User: How can a nanobody grip a surface that mixes exposed hydrophobic side chains with charges of both signs? That is the problem at this site on a YmaF-like protein from Bacillales.

Target: MEIPVTGFVVNNNDSDSEHSHILYLTSWNGIPIHVHEFKGVTSFDVGHDHRYASKTEPAPSGVQHVHRYCTFTSVDNEHRHLIKGVTGPAIPLRGGGHFHCFEGCTTVSGAIPHTHEYSGKTGDALDC

Starting nanobody, numbered sequentially: QVQLQESGGGSVQAGGSLRLSCVASGSIISGYFMDWYRQAPGKQRELVAGIDRMDATAYGDFVKGRFTISRDNAKNTVYLQMDSLKPEDTAVYYCAATDRYSDTPLPLYWGHGTQVTVSS

Here is the predicted structure of the unmutated complex.
């Protein structure tokens, strides 16, 4: 018996000629989803840094997964940057739950164009 | 492809409050980063506030806790609550949207703006 997975594409269905897998279209018994908080301070570049704090996009609980994230930094020195990317895989915590590592570079911004680096670990899963 | 329409601007005395609204059509705002910008005569457009798709917010330094951005996805509407207004806040205020695929710091979609005038 297959278990429906709603809201997620299990296989990449971008193939031109191939049709594929059952698209799970119902939420009536959907798999739980969750998010993680992530926050931090970027690298110090061009005389400043930025703070960020948001939540990842949701992902299915109970299977191996990653989370996409996309947010803005704080506004400092009259600009902000975009932080977007994909976390690493889930890393289990004892007692249940998990976290993800994340890292990347911001988008270019500022009167003098520049970027910042960021990295960190998410908080534990937040059940929806 | 999203169209944005601001409302709620007007004239108010210093110390007063206004609430701006931005109604979106053509797409669902829950998929967008939403911003308020403003532009005073002879000045560059500047970021007032932004809200990401997960409701995290950021504000321009000049806001100093006086303004609050929020959104109501059910009404496809973004708000800017402006309190403790100063004459320096006089400007045209613009609602703006950026989809998550953009790599630019500037929004792709803009409303037509609403005038806010704060008298001393």
């Amino acid at each position: 018996m297959e278990i429906p997975v709603t809201g997620f594409v299990v296989n990449n269905n971008d193939s031109d000629s191939e049709h594929s897998h059952i698209l799970y279209l119902t939420s009536w018994n959907g798999i739980p989803i969750h998010v993680h908080e992530f926050k931090g301070v970027t690298s110090f570049d061009v005389g400043h840094d930025h703070r960020y704090a948001s939540k990842t996009e949701p992902a299915p609980s109970g299977v191996q997964h990653v989370h996409r994230y996309c947010t803005f930094t704080s506004v400092d020195n009259e600009h902000r940057h975009l932080i977007k990317g994909v976390t690493g895989p889930a890393i289990p915590l004892r007692g249940g739950g998990h976290f993800h590592c994340f890292e990347g570079c911001t988008t270019v911004s500022g009167a003098i164009p520049h970027t910042h680096e960021y990295s960190g670990k998410t908080g534990d899963a937040l059940d929806c | 492809q999203v169209q944005l329409q601001e409302s709620g601007g007007g004239s108010v005395q210093a110390g007063g409050s206004l609430r701006l609204s931005c109604v979106a059509s053509g797409s669902i705002i829950s998929g967008y980063f939403m911003d308020w910008y403003r532009q005073a005569p002879g000045k560059q457009r500047e970021l007032v506030a932004g809200i990401d798709r997960m409701d995290a917010t950021a504000y321009g330094d000049f806001v100093k806790g006086r303004f609050t951005i929020s959104r109501d996805n059910a009404k496809n509407t973004v708000y800017l609550q402006m309190d403790s207004l100063k004459p320096e806040d006089t400007a045209v205020y613009y609602c703006a949207a950026t989809d998550r695929y953009s790599d630019t710091p500037l929004p792709l979609y803009w409303g037509h703006g609403t005038q806010v005038t704060v008298s001393s």

Expert: It has to cover greasy patches while giving nearby charges partners to replace the water they lose. Every structure here, and every gain, loss or tie, is computed rather than measured.

User: The binder's Thr98, in CDR3, has no steady target contact. Should I expect T98I to leave binding intact, or change it?

Expert: Change it, for the better, the predictions say. Ile98 only grazes target Arg80, but binder Pro105 gains contact with target Ser109, so the more hydrophobic side chain may help settle the loop. This mutant becomes the template, the design that further swaps build on.

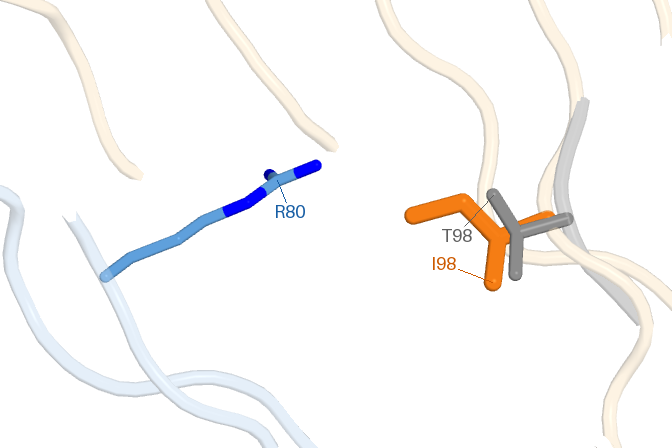
T98I beside target Arg80, with the old side chain gray, the new one orange and target residues blue. These views use one predicted model apiece and draw its polar contacts as dashes; the description keeps to bonds found in a majority of the models.

User: In CDR2, Asp52 hydrogen-bonds to target Ser54 and Thr71 and touches Phe72, while Arg53 forms a salt bridge with target Glu57. Is the D52F, R53L mutant worse at binding than the template?

Expert: Yes, it is predicted to be far worse, with no reliable docked arrangement. Hydrophobic side chains can supply neither the hydrogen bonds nor the salt bridge, though this pair cannot show which loss matters more.

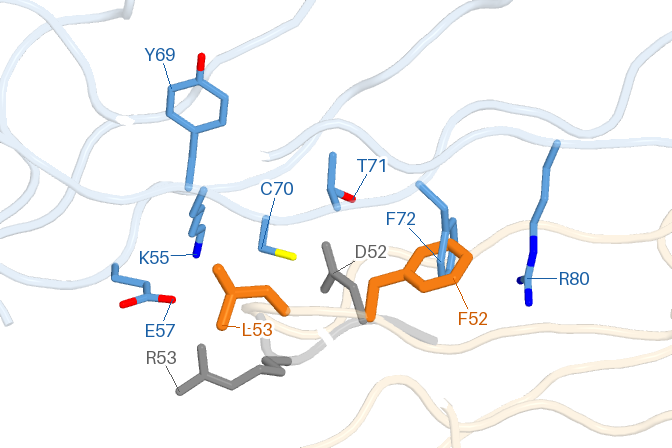
D52F and R53L overlaid on the template's pose, near target Glu57, Thr71 and Phe72.

User: Asp35, in CDR1, forms a salt bridge with target Arg80. Does D35N outperform the template?

Expert: No, it is predicted to underperform badly, and no convincing complex emerges. Asparagine is nearly the same size but neutral, which suggests that the charge is what counts.

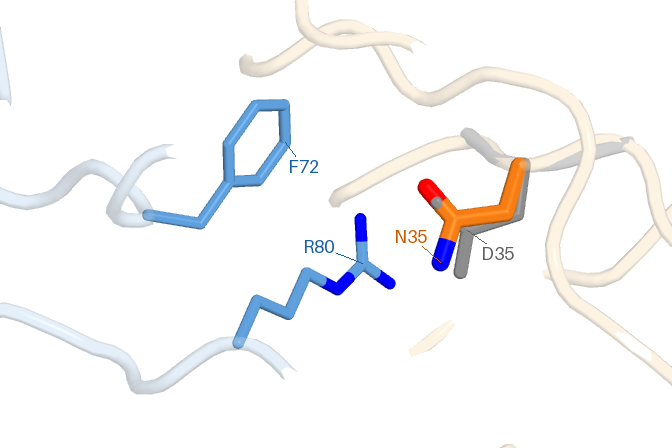
D35N overlaid on the template's pose, with target Phe72 and Arg80.

User: Ala58, in CDR2, rests against target Phe72. Can you tell me whether A58L improves or worsens binding?

Expert: Neither; it looks neutral in the predictions. Leu58 rests on the same ring, so the extra bulk apparently fits without adding anything useful. The template keeps alanine.

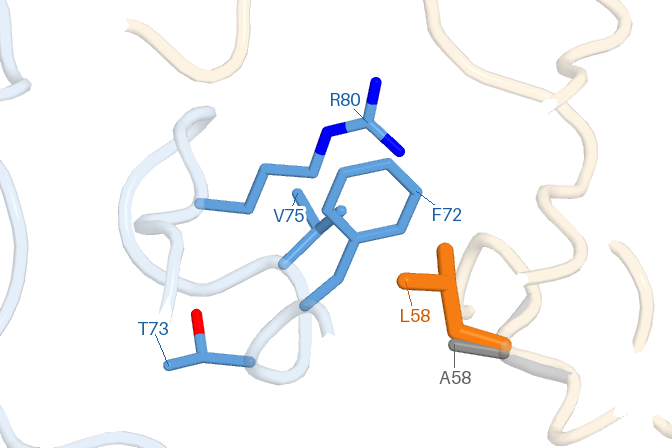
A58L with target Phe72, Thr73, Val75 and Arg80.

User: Ile51, also in CDR2, just brushes target Phe72. Does I51F disrupt association with the target?

Expert: Yes, predicted association is severely disrupted, leaving no trustworthy pose. So faint a contact does not explain that. Perhaps isoleucine supports the loop from within, and a rigid ring distorts it.

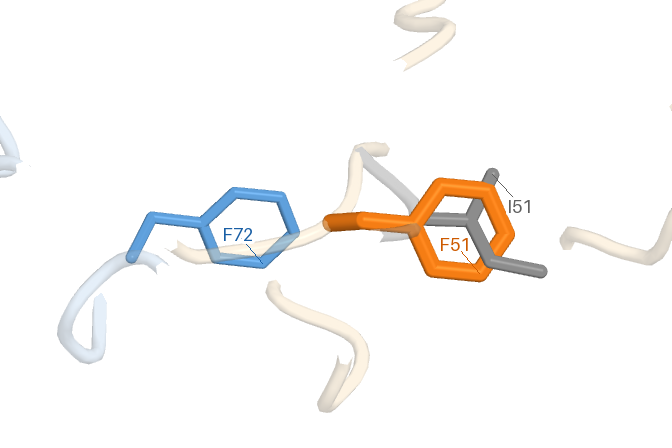
I51F overlaid on the template's pose, near target Phe72.

User: Tyr59, in CDR2, lightly touches target Val75. Can I order Y59H without worrying about losing binding?

Expert: Yes, predicted binding holds steady. His59 makes the same glancing contact, probably too peripheral for the type of ring to matter. The template stays as it is.

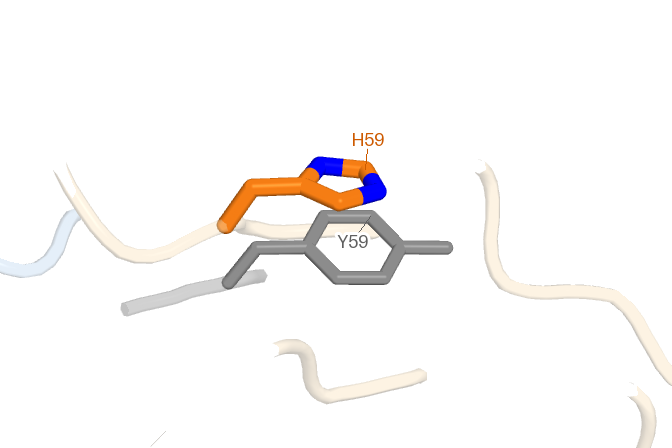
Y59H, with no target residue close enough to be drawn.

User: Ala56, in CDR2, sits against target Ser54. Should I expect A56G to leave binding intact, or change it?

Expert: Expect a change for the worse. Gly56 only skims target Ala53 and Ser54, and the pose shifts. Binder Ser102 and Pro105 lose their backbone hydrogen bonds to target Lys84 and Arg80, and Pro105 moves from Arg80 onto Phe72. Binder Asp61 also approaches the like-charged target Asp76. The missing methyl may have helped seat the binder, or glycine may loosen the loop.

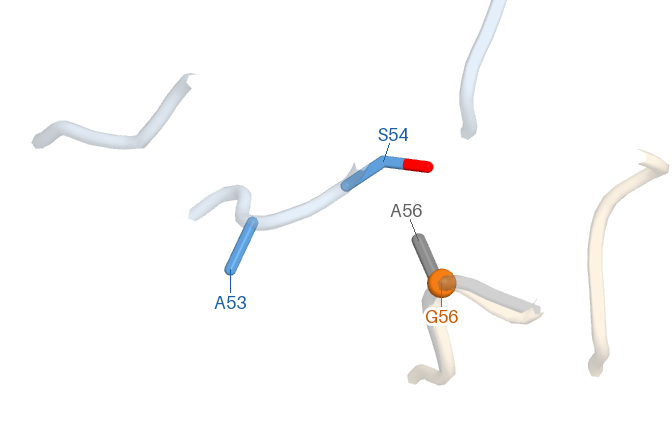
A56G beside target Ala53 and Ser54.

User: Asp35 pairs with target Arg80. Pro105, in CDR3, makes a backbone hydrogen bond to that arginine and lies against it, His81 and Ser109. Is the D35S, P105N mutant worse than the template?

Expert: Yes, much worse by prediction, with no dependable pose. Given D35N, losing the charge could be enough, so the proline's share is unknown.

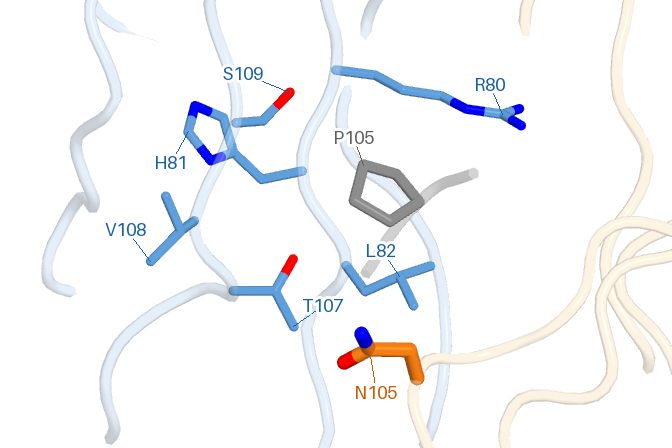
P105N overlaid on the template's pose, with target Arg80, His81 and Ser109 among its neighbors.

User: Ala58 contacts target Phe72, and Tyr101, in CDR3, grazes target Lys84. Does the A58S, Y101F mutant outperform the template?

Expert: No, they are predicted to perform alike. Ser58 brushes target Thr73 and Arg80, and Phe101 still grazes Lys84. Binder Pro105 trades side-chain contacts with target Arg80 and Ser109 for Phe72, while Ser102 loses its backbone bond to Lys84. These rearrangements may balance out, and neither swap is kept.

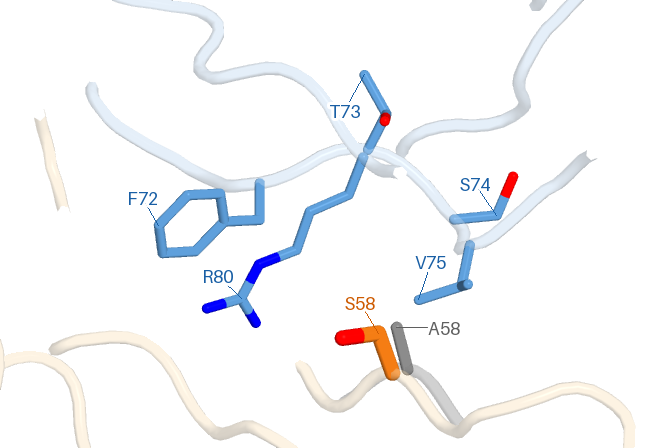
A58S among target Phe72, Thr73, Ser74, Val75 and Arg80.

User: Asp52 hydrogen-bonds to target Ser54 and Thr71. Does D52S alone improve or worsen binding?

Expert: It sharply worsens predicted binding, and no credible complex forms. Serine is polar but shorter and uncharged, so it probably cannot reproduce the carboxylate's bonds. Losing aspartate could thus also account for the D52F, R53L result.

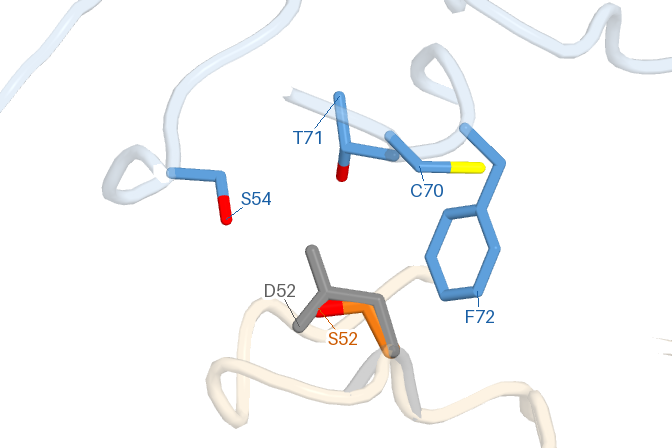
D52S overlaid on the template's pose, with target Ser54, Cys70, Thr71 and Phe72.

User: In CDR2, Gly50 lightly touches target Phe72 and Arg80, and Ile51 brushes Phe72. Do G50W and I51R together disrupt association?

Expert: Yes, severely in the predictions, which find no reliable pose. Tryptophan may crowd the target, and arginine may put a charge where the loop needs hydrophobic support. Either could be responsible.

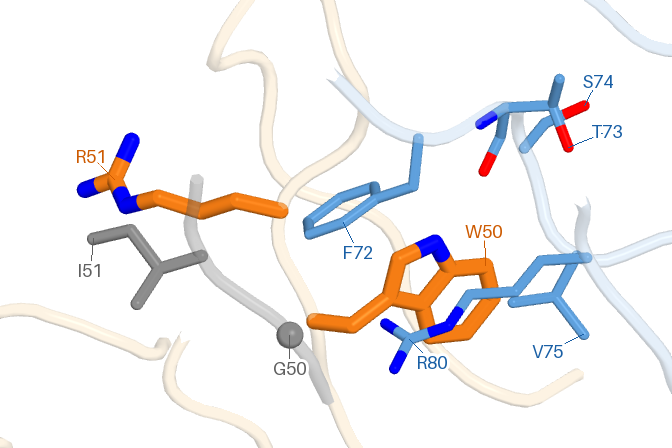
G50W and I51R overlaid on the template's pose, near target Phe72 and Arg80.

User: Tyr101 makes only that light contact with target Lys84. Can I order Y101F alone without losing binding?

Expert: Yes, binding is expected to hold steady. The pose shifts, yet Phe101 still skims Lys84, suggesting that the hydroxyl contributes little. The template retains tyrosine.

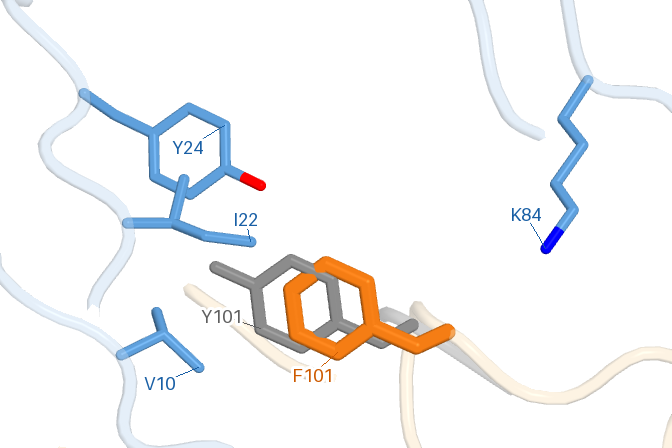
Y101F with target Val10, Ile22, Tyr24 and Lys84.

User: Gly50 lies by target Phe72 and Arg80, and Ser102, in CDR3, has a backbone hydrogen bond to target Lys84. Should I expect G50F with S102W to leave binding intact, or change it?

Expert: Change it, greatly for the worse, with no convincing pose predicted. Both mutants with a ring at position 50 fare this way, hinting at a lack of room, but each carries another bulky swap.

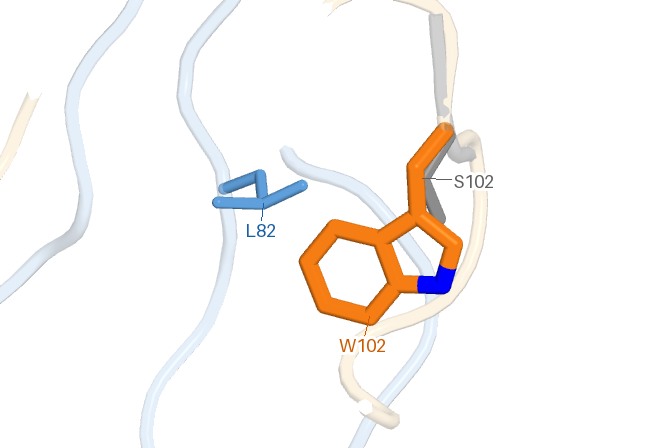
S102W overlaid on the template's pose, beside target Leu82.

User: In CDR1, Ile28 has no steady target contact, while Phe33 covers target Cys70, Thr71, Phe72 and Leu82. Is the I28Y, F33L mutant worse than the template?

Expert: No, it is predicted to bind better, and becomes the new template. Tyr28 makes no lasting contact either, and Leu33 keeps Cys70, Thr71 and Phe72 but loses Leu82. Leucine may fit this patch more comfortably, or tyrosine may influence the loop's shape; neither can take sole credit.

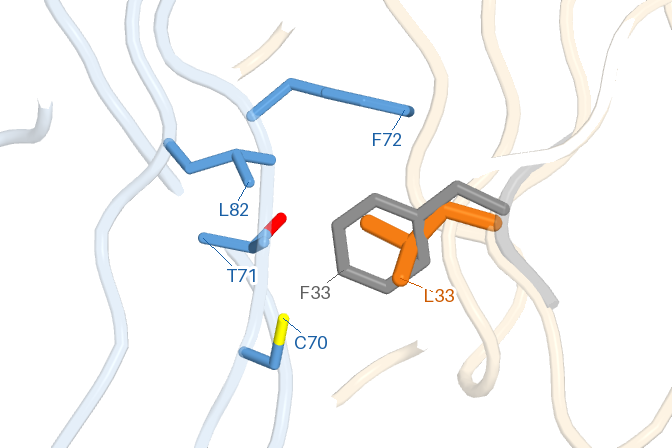
F33L against target Cys70, Thr71, Phe72 and Leu82.

User: In this template, Ala58 just grazes target Thr73. Does A58T outperform it?

Expert: Yes, it outperforms it in the predictions and is kept. Thr58 lightly touches target Phe72, Thr73 and Ser74. Its compact branch, bearing a methyl and a hydroxyl, may suit this partly polar edge. Leucine and serine brought no gain on the earlier template, however, and such light contacts leave the reason uncertain.

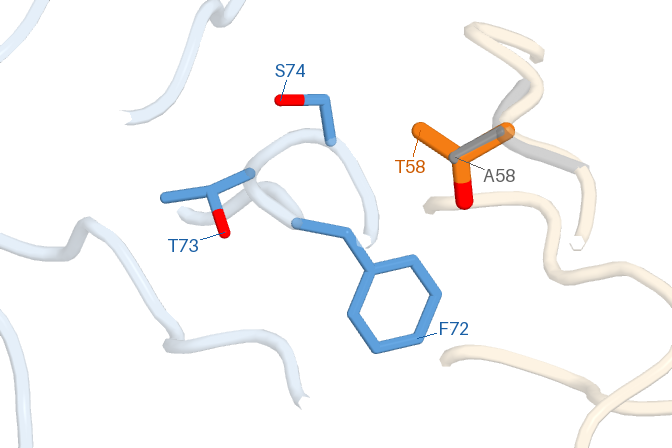
A58T beside target Phe72, Thr73 and Ser74.

User: Which design is best overall?

Expert: The one carrying I28Y, F33L, A58T and T98I. It has a confidently modelled interface and is predicted to bind far better than the starting nanobody.

Final sequence: QVQLQESGGGSVQAGGSLRLSCVASGSYISGYLMDWYRQAPGKQRELVAGIDRMDATTYGDFVKGRFTISRDNAKNTVYLQMDSLKPEDTAVYYCAAIDRYSDTPLPLYWGHGTQVTVSS

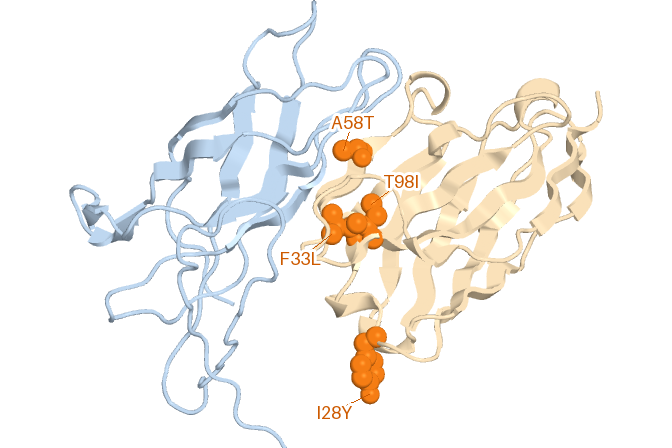
The final complex, with the target pale blue, the binder pale orange and side chains that differ from the start as orange spheres.

User: What does this target want from a binder?

Expert: The predictions favor aspartate at binder position 35, facing target Arg80, and at 52, bonding to target Ser54 and Thr71. They favor aliphatic cover for target Phe72, supplied in the final model by Leu33 and Ile98, along with Ala56 against target Ser54 and threonine at 58.

Around these, binder Arg53 and Asp103 form salt bridges with target Glu57 and Lys84, CDR3 backbone bonds reach Arg80 and Lys84, and Leu47, Met54 and Pro105 add packing, though none of these is tested in isolation. Positions 59 and 101 tolerate similar rings.

The predictions argue against neutralizing Asp35 or Asp52, trimming Ala56 to glycine, or replacing Ile51 with phenylalanine, and, less certainly, against bulk at Gly50.